Q: The target is the EIIA type-1 domain of the N-acetylglucosamine-specific PTS component EIICBA from Klebsiella pneumoniae: DEAFASKAVGDGIAVKPTDNIVVAPAAGTVVKIFNTNHAFCLETNNGAEIVVHMGIDTVALEGKGFKRLVEEGTDVKAGEPILEMDLDFLNANARSMISPVVCSN

The starting binder is an antibody Fv: VH: QVQLQQSGPRLVRPSQTLSLTCAISGDSITSNDVYWSWIRQSPSRGLEWLGRTKVGFYRYDDYAVSVKSRITVNPDTSRNQFTLQLNSVTPEDTALYYCARMYNDERRLSSYFDYWGQGTLVTVSS VL: QSALTQPASVSGSPGQSITISCTGTSSDSLRFYHVSWYQQHPDKAPKVLLYEASKRPSGVSSRFSGSKSGNTASLTISGLQAEDQADYHCSSTLVNEPPVFGGGTKLTVL

A model of the two together, with the target as the first chain:
């Protein structure tokens, strides 16, 4: 669902979203959703610890333009919607929408 | 080299406001990818993060739940310094107070405290 | 109560290796989080020793090493020296999330 301009960032990639819906990159459990809904942590069924962080400095928007679609602790399939974004708002107001996706283990 | 120099009173009466200042040299308070933070240390609680401010594209402040109702961290860009204000103090607020720079690089998802001030022992007593 | 548990004290003799643990109080306290370690000599401010569990800033001796596995991080000091006698603090961080400190460990060099 997301069109990407991929770039390696540490142990992950950086993507630029073109769709309002952020989906699970793999099946697993959504362990944490940041209070401002701009990032989440997924433990995959095979034990990978993935952090998906939408945009740069987006925490400063204090949740504007982000909405969680699931709750912490939810088991999800790959492609299942996790966050909803208002990309028109975010592209106009965020410092950058380049979004790191990093495996932390 | 980044240096953080603290100042402020060492004795504060209960119910008053604790105010401390941290002056920054070797860096700008407006630097990207850093937070300017306050941490305190006591024998009973060890190191305890209190709050921080980031002066960036948008200002963002973040406070520990335990003090959220009483704390403000304010940047002063003209003097390149930031302050802690902690209202309505009690003897439980007696501690050694530190300011610290917190590296916070979202592109690498890396965060840690890389520079600390010298510490200010604040006693809250009547 | 701290969300990160460290032993209150450890000791060792010059030349030995010692390890200080830092364990999340719940089974997922350190999942996804980076751990950093700080050395604090008496009457001095803390100084960063390690970040991202195992990386050393410039100027920090290679005698200090670290690891993280599951919900536990470890700081290892090899070739123990008298000047290593200090308090050691772990901290867990994730960008933009509130940082948390462990209770601290006093290292005595015998």
């Amino acid at each position: 669902d997301e069109a990407f301009a991929s770039k390696a960032v540490g142990d992950g990639i950086a993507v630029k979203p073109t769709d309002n819906i952020v989906v699970a990159p793999a099946a697993g459990t959504v362990v944490k959703i940041f209070n401002t809904n701009h990032a989440f942590c997924l433990e995959t069924n095979n034990g990978a610890e993935i952090v998906v962080h939408m945009g740069i400095d987006t925490v400063a928007l204090e949740g504007k333009g982000f909405k969680r679609l699931v709750e912490e602790g939810t088991d999800v399939k790959a492609g299942e919607p996790i966050l909803e974004m208002d990309l028109d708002f975010l592209n106009a107001n965020a410092r950058s929408m380049i979004s790191p996706v990093v495996c932390s283990n | 080299q980044v240096q953080l120099q603290q100042s402020g009173p060492r004795l504060v009466r209960p119910s008053q406001t604790l105010s401390l200042t941290c002056a920054i040299s070797g860096d700008s308070i407006t630097s990207n990818d850093v937070y300017w933070s306050w941490i305190r240390q006591s024998p009973s609680r060890g190191l305890e993060w209190l709050g921080r401010t980031k002066v960036g594209f948008y200002r963002y402040d973040d406070y520990a739940v335990s003090v959220k109702s009483r704390i403000t961290v304010n940047p002063d860009t003209s003097r390149n310094q930031f302050t802690l204000q902690l209202n309505s103090v009690t003897p439980e607020d007696t501690a050694l107070y530190y300011c610290a720079r917190m590296y916070n690089d979202e592109r690498r998802l890396s965060s840690y405290f890389d520079y600390w001030g010298q510490g200010t022992l604040v006693t809250v007593s009547s | 109560q701290s969300a990160l548990t460290q032993p209150a004290s450890v000791s060792g003799s010059p030349g030995q290796s010692i390890t200080i643990s830092c364990t999340g109080t719940s089974s997922d306290s350190l999942r996804f989080y980076h751990v950093s370690w700080y050395q604090q000599h008496p009457d001095k401010a803390p100084k960063v020793l390690l970040y991202e569990a195992s990386k050393r800033p410039s100027g920090v001796s290679s005698r200090f090493s670290g690891s993280k596995s599951g919900n536990t991080a470890s700081l290892t000091i090899s070739g123990l020296q008298a000047e290593d006698q200090a308090d050691y603090h772990c901290s867990s961080t994730l960008v933009n999330e509130p940082p948390v400190f462990g209770g601290g460990t006093k290292l005595t060099v015998l």

Where does it sit?

A: Its light chain covers target strand residues including Val31, Cys41 and Val51, plus nearby Phe34. Its heavy chain meets target His53, Ile56, Val59 and Ala60, and the charged loop residues Asp57 and Arg95. Numbering is sequential along each chain. Every structure and outcome here is computed, and nothing is measured.

Q: What happens with heavy-chain Tyr58 to Gly, plus light-chain Phe32 to Leu and Glu97 to Asp?

A: This mutant scores below the start. Light-chain Leu32 reaches less of the strand surface and loses the backbone hydrogen bond to target Glu49, while heavy-chain Gly58 gives up target Leu61 and Asn93. Either loss could matter. Light-chain Asp97 keeps the salt bridge to target Lys32.

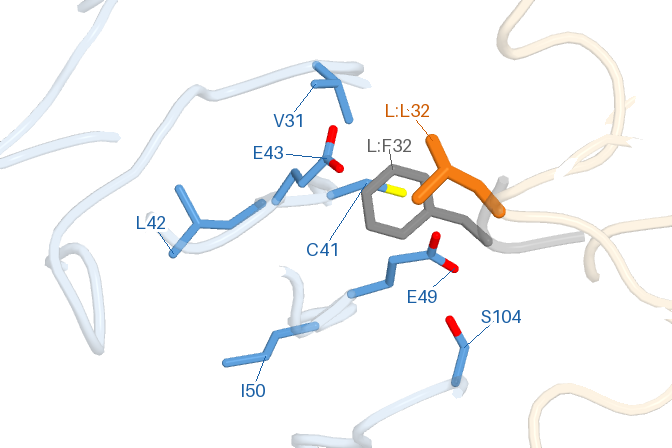
Light-chain Phe32 (gray) to Leu (orange), with target residues including Val31, Cys41 and Glu49 in blue. Here and below, any dashes link polar atoms that lie close in one sampled model; the text counts only contacts that most of the models share.

Q: And heavy-chain Asn32 to Gln and Tyr60 to Trp, with light-chain Arg31 to Ser?

A: It ranks about level, so the start remains the running best. Heavy-chain Trp60 covers target Val59 and Ala60 as tyrosine does, though heavy-chain Gln32 only grazes target Arg95. Light-chain Ser31 trades a salt bridge with target Glu43 for a hydrogen bond to Glu49, which may compensate.

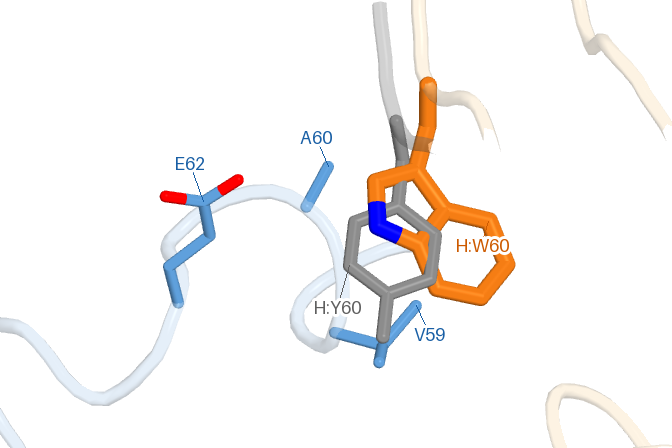
Heavy-chain Tyr60 to Trp beside target Val59, Ala60 and Glu62.

Q: What about heavy-chain Phe57 to Ser, Arg59 to Met and Tyr60 to Phe?

A: The modelled interaction gets weaker. Heavy-chain Ser57 hydrogen-bonds to target Asp57 but has no ring to lay against Arg95. Heavy-chain Met59 and Phe60 lose touch with target Ala60, and heavy-chain Tyr58 loses its hydrogen bond to target Asn93, so the cost may be spread across this loop.

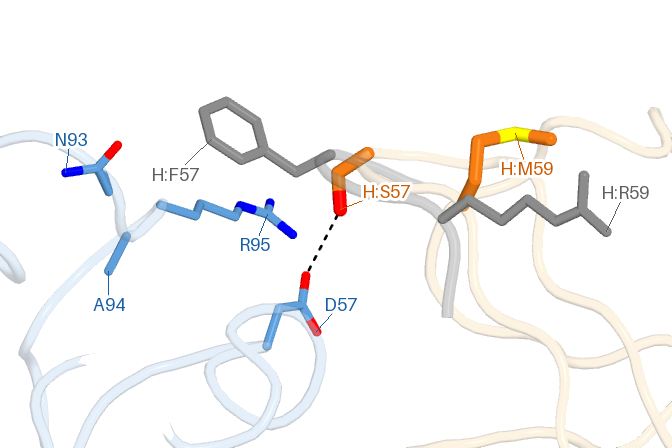
Heavy-chain Phe57 to Ser and Arg59 to Met, with target Asp57, Asn93 and Arg95.

Q: Heavy-chain Tyr60 to Met and Glu106 to Leu, with light-chain Arg31 to His and Leu94 to Lys?

A: The calculation strongly disfavors it. The original residues touch target Val59, His53, Glu43 and Phe34, respectively, but the mutant cannot be placed reliably, so its contacts offer no explanation.

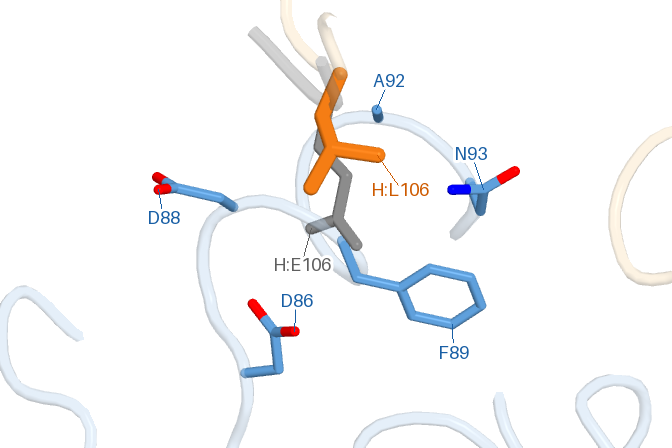
Heavy-chain Glu106 to Leu, with the earlier binder overlaid on the mutant's pose near target Asp86, Phe89 and Asn93.

Q: How about heavy-chain Arg108 to Met, with light-chain Phe32 to Asn and Asn96 to Leu?

A: It is predicted to bind more weakly. Light-chain Asn32 makes hydrogen bonds but leaves target Val31 and Val51, which probably suit a broad ring better. Heavy-chain Met108 meets target Gly10, and light-chain Leu96 stays on target Val59. Heavy-chain Phe57 also slips off target Arg95, so the cause is uncertain.

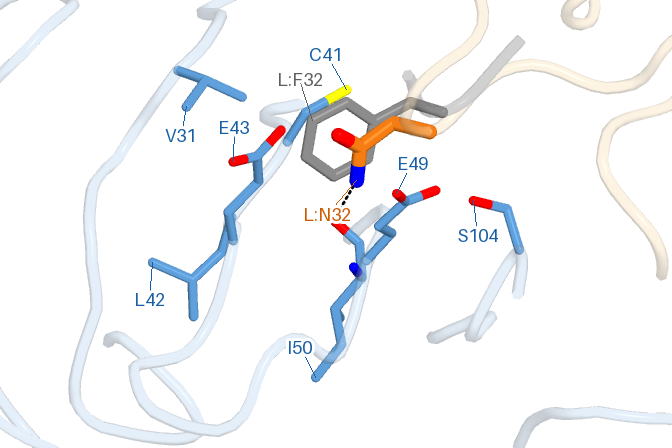
Light-chain Phe32 to Asn among target Val31, Cys41, Glu49 and Ile50.

Q: What does light-chain Val95 to Asn do alone?

A: The ranking hardly moves, and the edit is dropped. Valine only brushes target Phe34 and His53. Asparagine hydrogen-bonds to that histidine, but heavy-chain Glu106 stops resting against it, perhaps cancelling the gain.

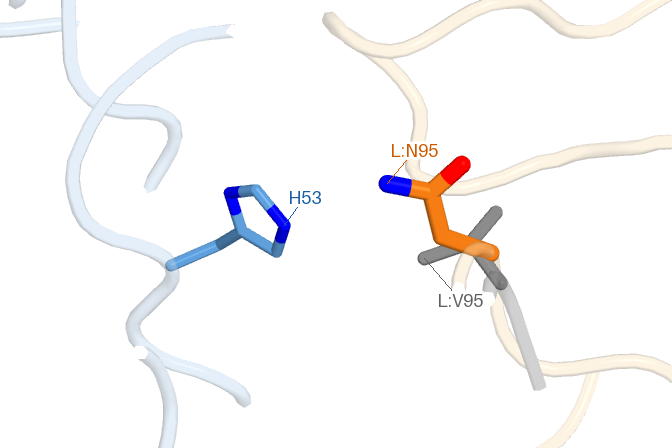
Light-chain Val95 to Asn beside target His53.

Q: And heavy-chain Tyr58 to Asn alone?

A: It scores slightly above the start and becomes the running best. Asparagine gives up target Leu61 but keeps the contact with Ala60 and the hydrogen bond to the Asn93 backbone. A compact polar group seems sufficient, though the contacts do not explain the small gain.

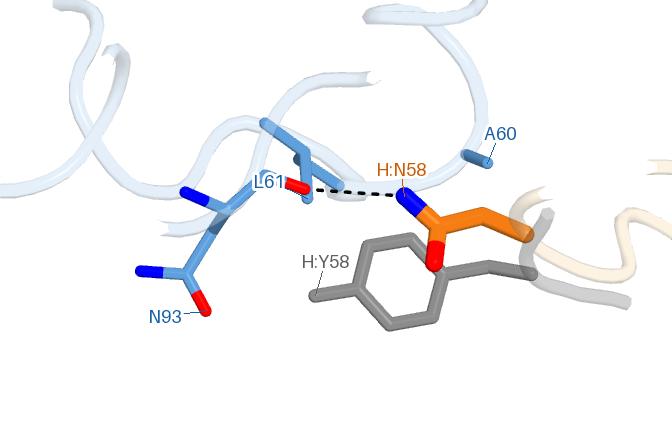
Heavy-chain Tyr58 to Asn near target Ala60, Leu61 and Asn93.

Q: What comes of heavy-chain Tyr60 to Glu and Leu109 to Tyr, with light-chain Glu97 to Gln?

A: This mutant ranks far lower than the running best, and its placement is unreliable. Heavy-chain Leu109 ordinarily fits against target Val51, His53 and Val102, where tyrosine might be too bulky. The other edits remove a ring from target Val59 and a charge partner from Lys32, so none can be singled out.

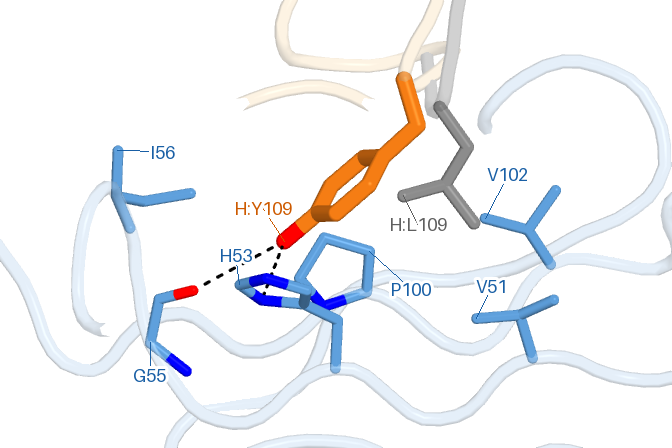
Heavy-chain Leu109 to Tyr with target Val51, His53 and Val102.

Q: Heavy-chain Glu106 to Met, with light-chain Phe32 to His, Leu94 to Val and Glu97 to Gln?

A: Predicted binding is about unchanged, and the running best stays. Light-chain His32 keeps most of phenylalanine's contacts and hydrogen-bonds to the target Leu42 backbone, suggesting another ring can serve. Light-chain Val94 still meets target Phe34. Heavy-chain Met106 removes a like charge near target Asp57, possibly offsetting the lost salt bridge to target Lys32.

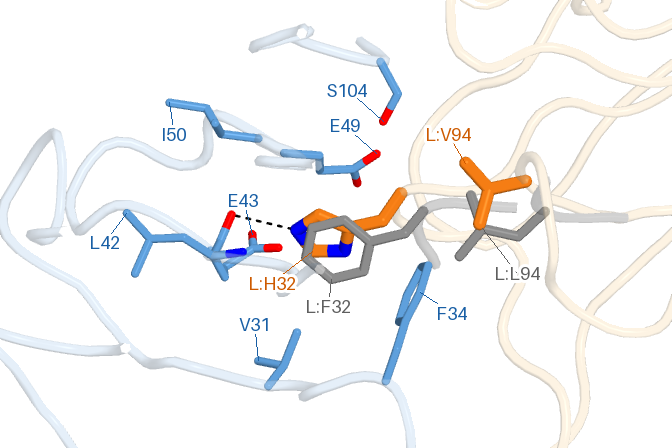
Light-chain Phe32 to His and Leu94 to Val, with target Phe34, Leu42 and Glu49.

Q: What about heavy-chain Arg107 to Phe?

A: It scores about the same and is not kept. The ring retains target Ile56, adds Ala3 and Ile98, and removes a positive charge near Arg95. Heavy-chain Glu106 loses its contact with target His53, which may offset these gains.

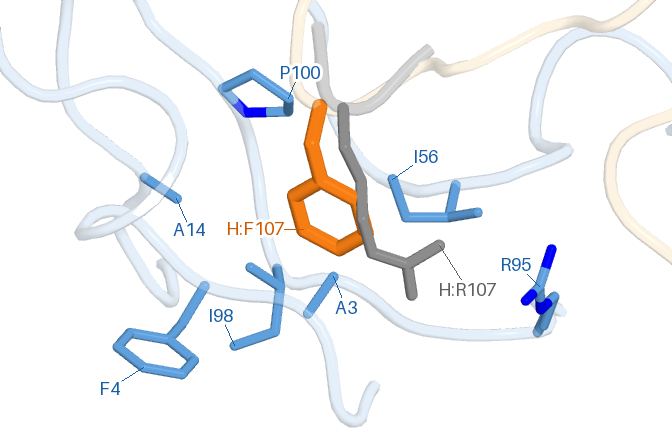
Heavy-chain Arg107 to Phe among target Ala3, Ile56, Arg95 and Ile98.

Q: And heavy-chain Phe57 to Tyr and Arg107 to Tyr, with light-chain Val95 to Leu?

A: The modelled interaction gets stronger, making this the running best. Light-chain Leu95 is long enough to settle against target Phe34 and His53. Heavy-chain Tyr107 lies against target Lys7, Ile56 and Ile98, while heavy-chain Tyr57 stays on target Arg95. Fuller nonpolar packing is a plausible reason, but no edit is isolated.

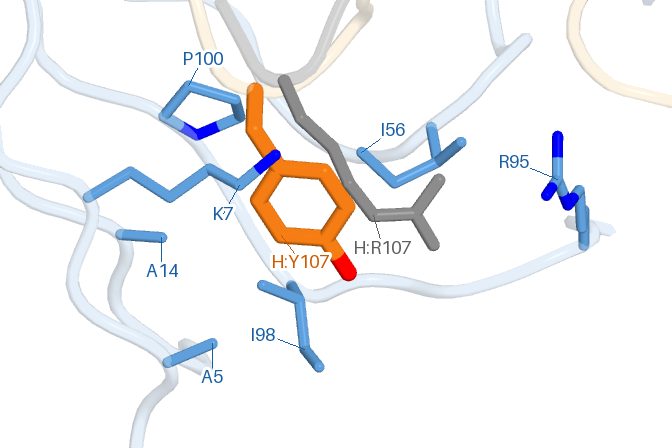
Heavy-chain Arg107 to Tyr among target Lys7, Ile56 and Ile98.

Q: How do heavy-chain Val55 to Leu and Tyr57 to Phe fare with light-chain Thr93 to Ser and Leu95 to Val?

A: They are disfavored by the calculation. Light-chain Val95 again scarcely reaches target Phe34 and His53, and heavy-chain Tyr107 loses target Ile98, consistent with that packing being useful. Heavy-chain Phe57 still meets target Arg95, and the other two edited positions make no lasting contact.

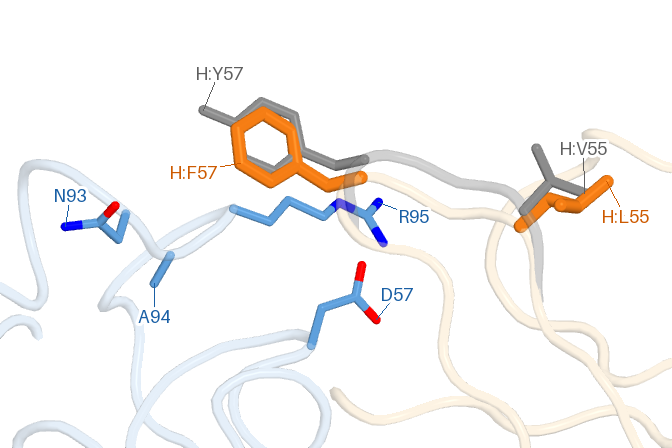
Heavy-chain Tyr57 to Phe and Val55 to Leu, with target Asp57, Ala94 and Arg95.

Q: What about heavy-chain Asn32 to Glu, Arg108 to His and Ser110 to Arg, with light-chain Ala53 to Val?

A: This mutant is predicted to bind more tightly and becomes the running best. Heavy-chain Glu32 adds a salt bridge to target Arg95, which may outweigh its closeness to Asp57. Heavy-chain His108 lets go of target Val9. Neither heavy-chain Arg110 nor light-chain Val53 steadily touches the target, but indirect effects remain possible.

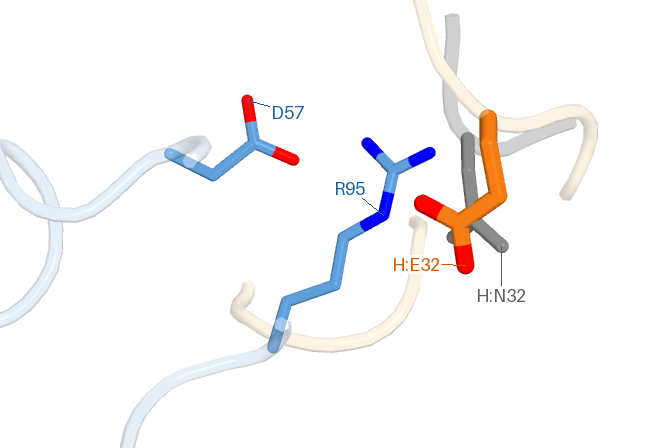
Heavy-chain Asn32 to Glu near target Asp57 and Arg95.

Q: Heavy-chain Tyr60 to Met and Leu109 to Ile, with light-chain Phe32 to Ala?

A: It scores far below the running best, and the pose shifts. Light-chain Ala32 covers much less of the strands, heavy-chain Ile109 leaves target Val51 and Val102 for His53, and heavy-chain Met60 leaves target Val59 and Ala60 for Asp57. Heavy-chain Glu32 also loses its salt bridge. Several anchors seem to give way together.

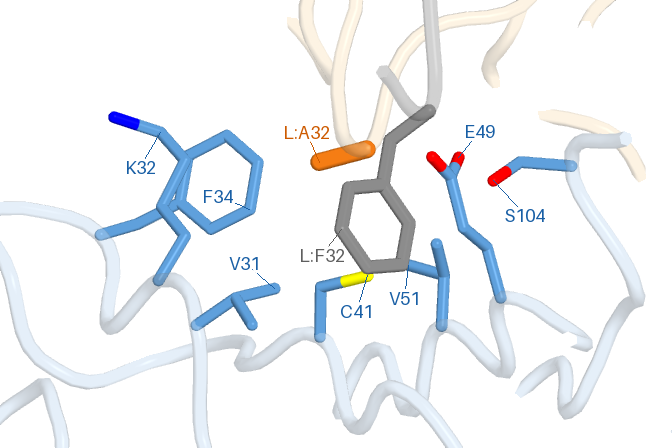
Light-chain Phe32 to Ala with target Val31, Phe34, Cys41 and Glu49.

Q: And heavy-chain Lys54 to Arg and His108 to Phe, with light-chain Leu95 to Ile?

A: It is predicted to bind much more weakly. Light-chain Ile95 only skims target Phe34 and His53, perhaps because it branches closer to the backbone. Yet heavy-chain Arg54 keeps the salt bridge to target Asp57, and heavy-chain Phe108 gains target Val9 and Gly10, so the contacts do not explain so large a drop.

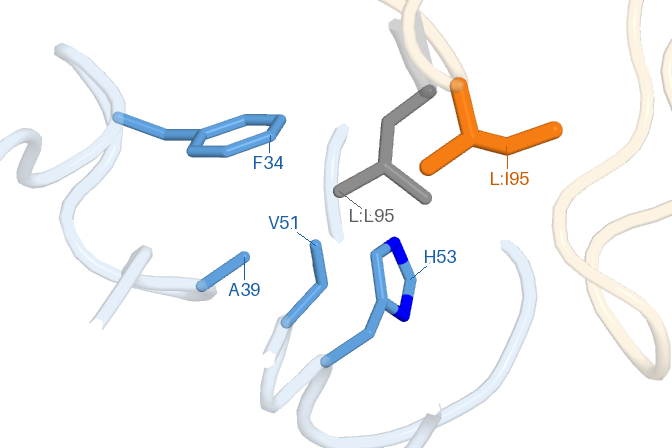
Light-chain Leu95 to Ile among target Phe34, Val51 and His53.

Q: Which design ranks highest overall?

A: The one carrying heavy-chain Glu32, Tyr57, Asn58, Tyr107, His108 and Arg110, with light-chain Val53 and Leu95. It ranks far higher than the start, with moderate confidence in its predicted interface.

Its sequence is: VH: QVQLQQSGPRLVRPSQTLSLTCAISGDSITSEDVYWSWIRQSPSRGLEWLGRTKVGYNRYDDYAVSVKSRITVNPDTSRNQFTLQLNSVTPEDTALYYCARMYNDEYHLRSYFDYWGQGTLVTVSS VL: QSALTQPASVSGSPGQSITISCTGTSSDSLRFYHVSWYQQHPDKAPKVLLYEVSKRPSGVSSRFSGSKSGNTASLTISGLQAEDQADYHCSSTLLNEPPVFGGGTKLTVL

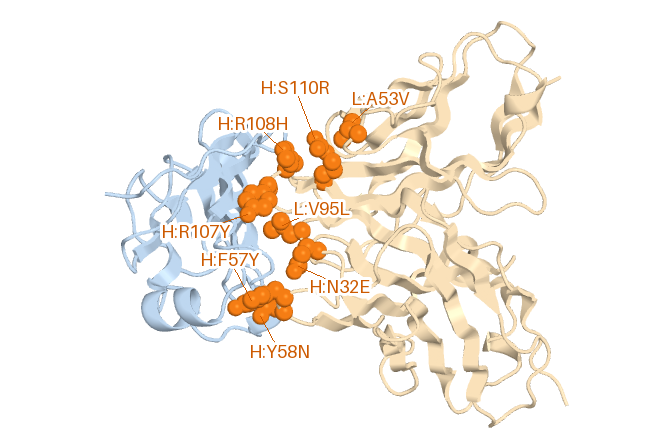
The final complex, with the target pale blue, the binder pale orange and side chains that differ from the start as orange spheres.

Q: What does this target want from a binder?

A: The predictions favor a ring at light-chain 32 across the target's strands, leucine at light-chain 95 against target Phe34 and His53, and leucine at heavy-chain 109 against target Val51 and Val102. They also favor aromatics at heavy-chain 57, 60 and 107, although phenylalanine at 107 alone changes little. Heavy-chain 58 suits a small hydrogen-bonding side chain. For charge, the favored design sets acidic heavy-chain 32 and 33 against target Arg95, and heavy-chain Lys54 against target Asp57.

Disfavored mutants include those that remove the ring at light-chain 32 or heavy-chain 57 or 60, or replace either leucine. Those edits always come with others, so each warning is an inference.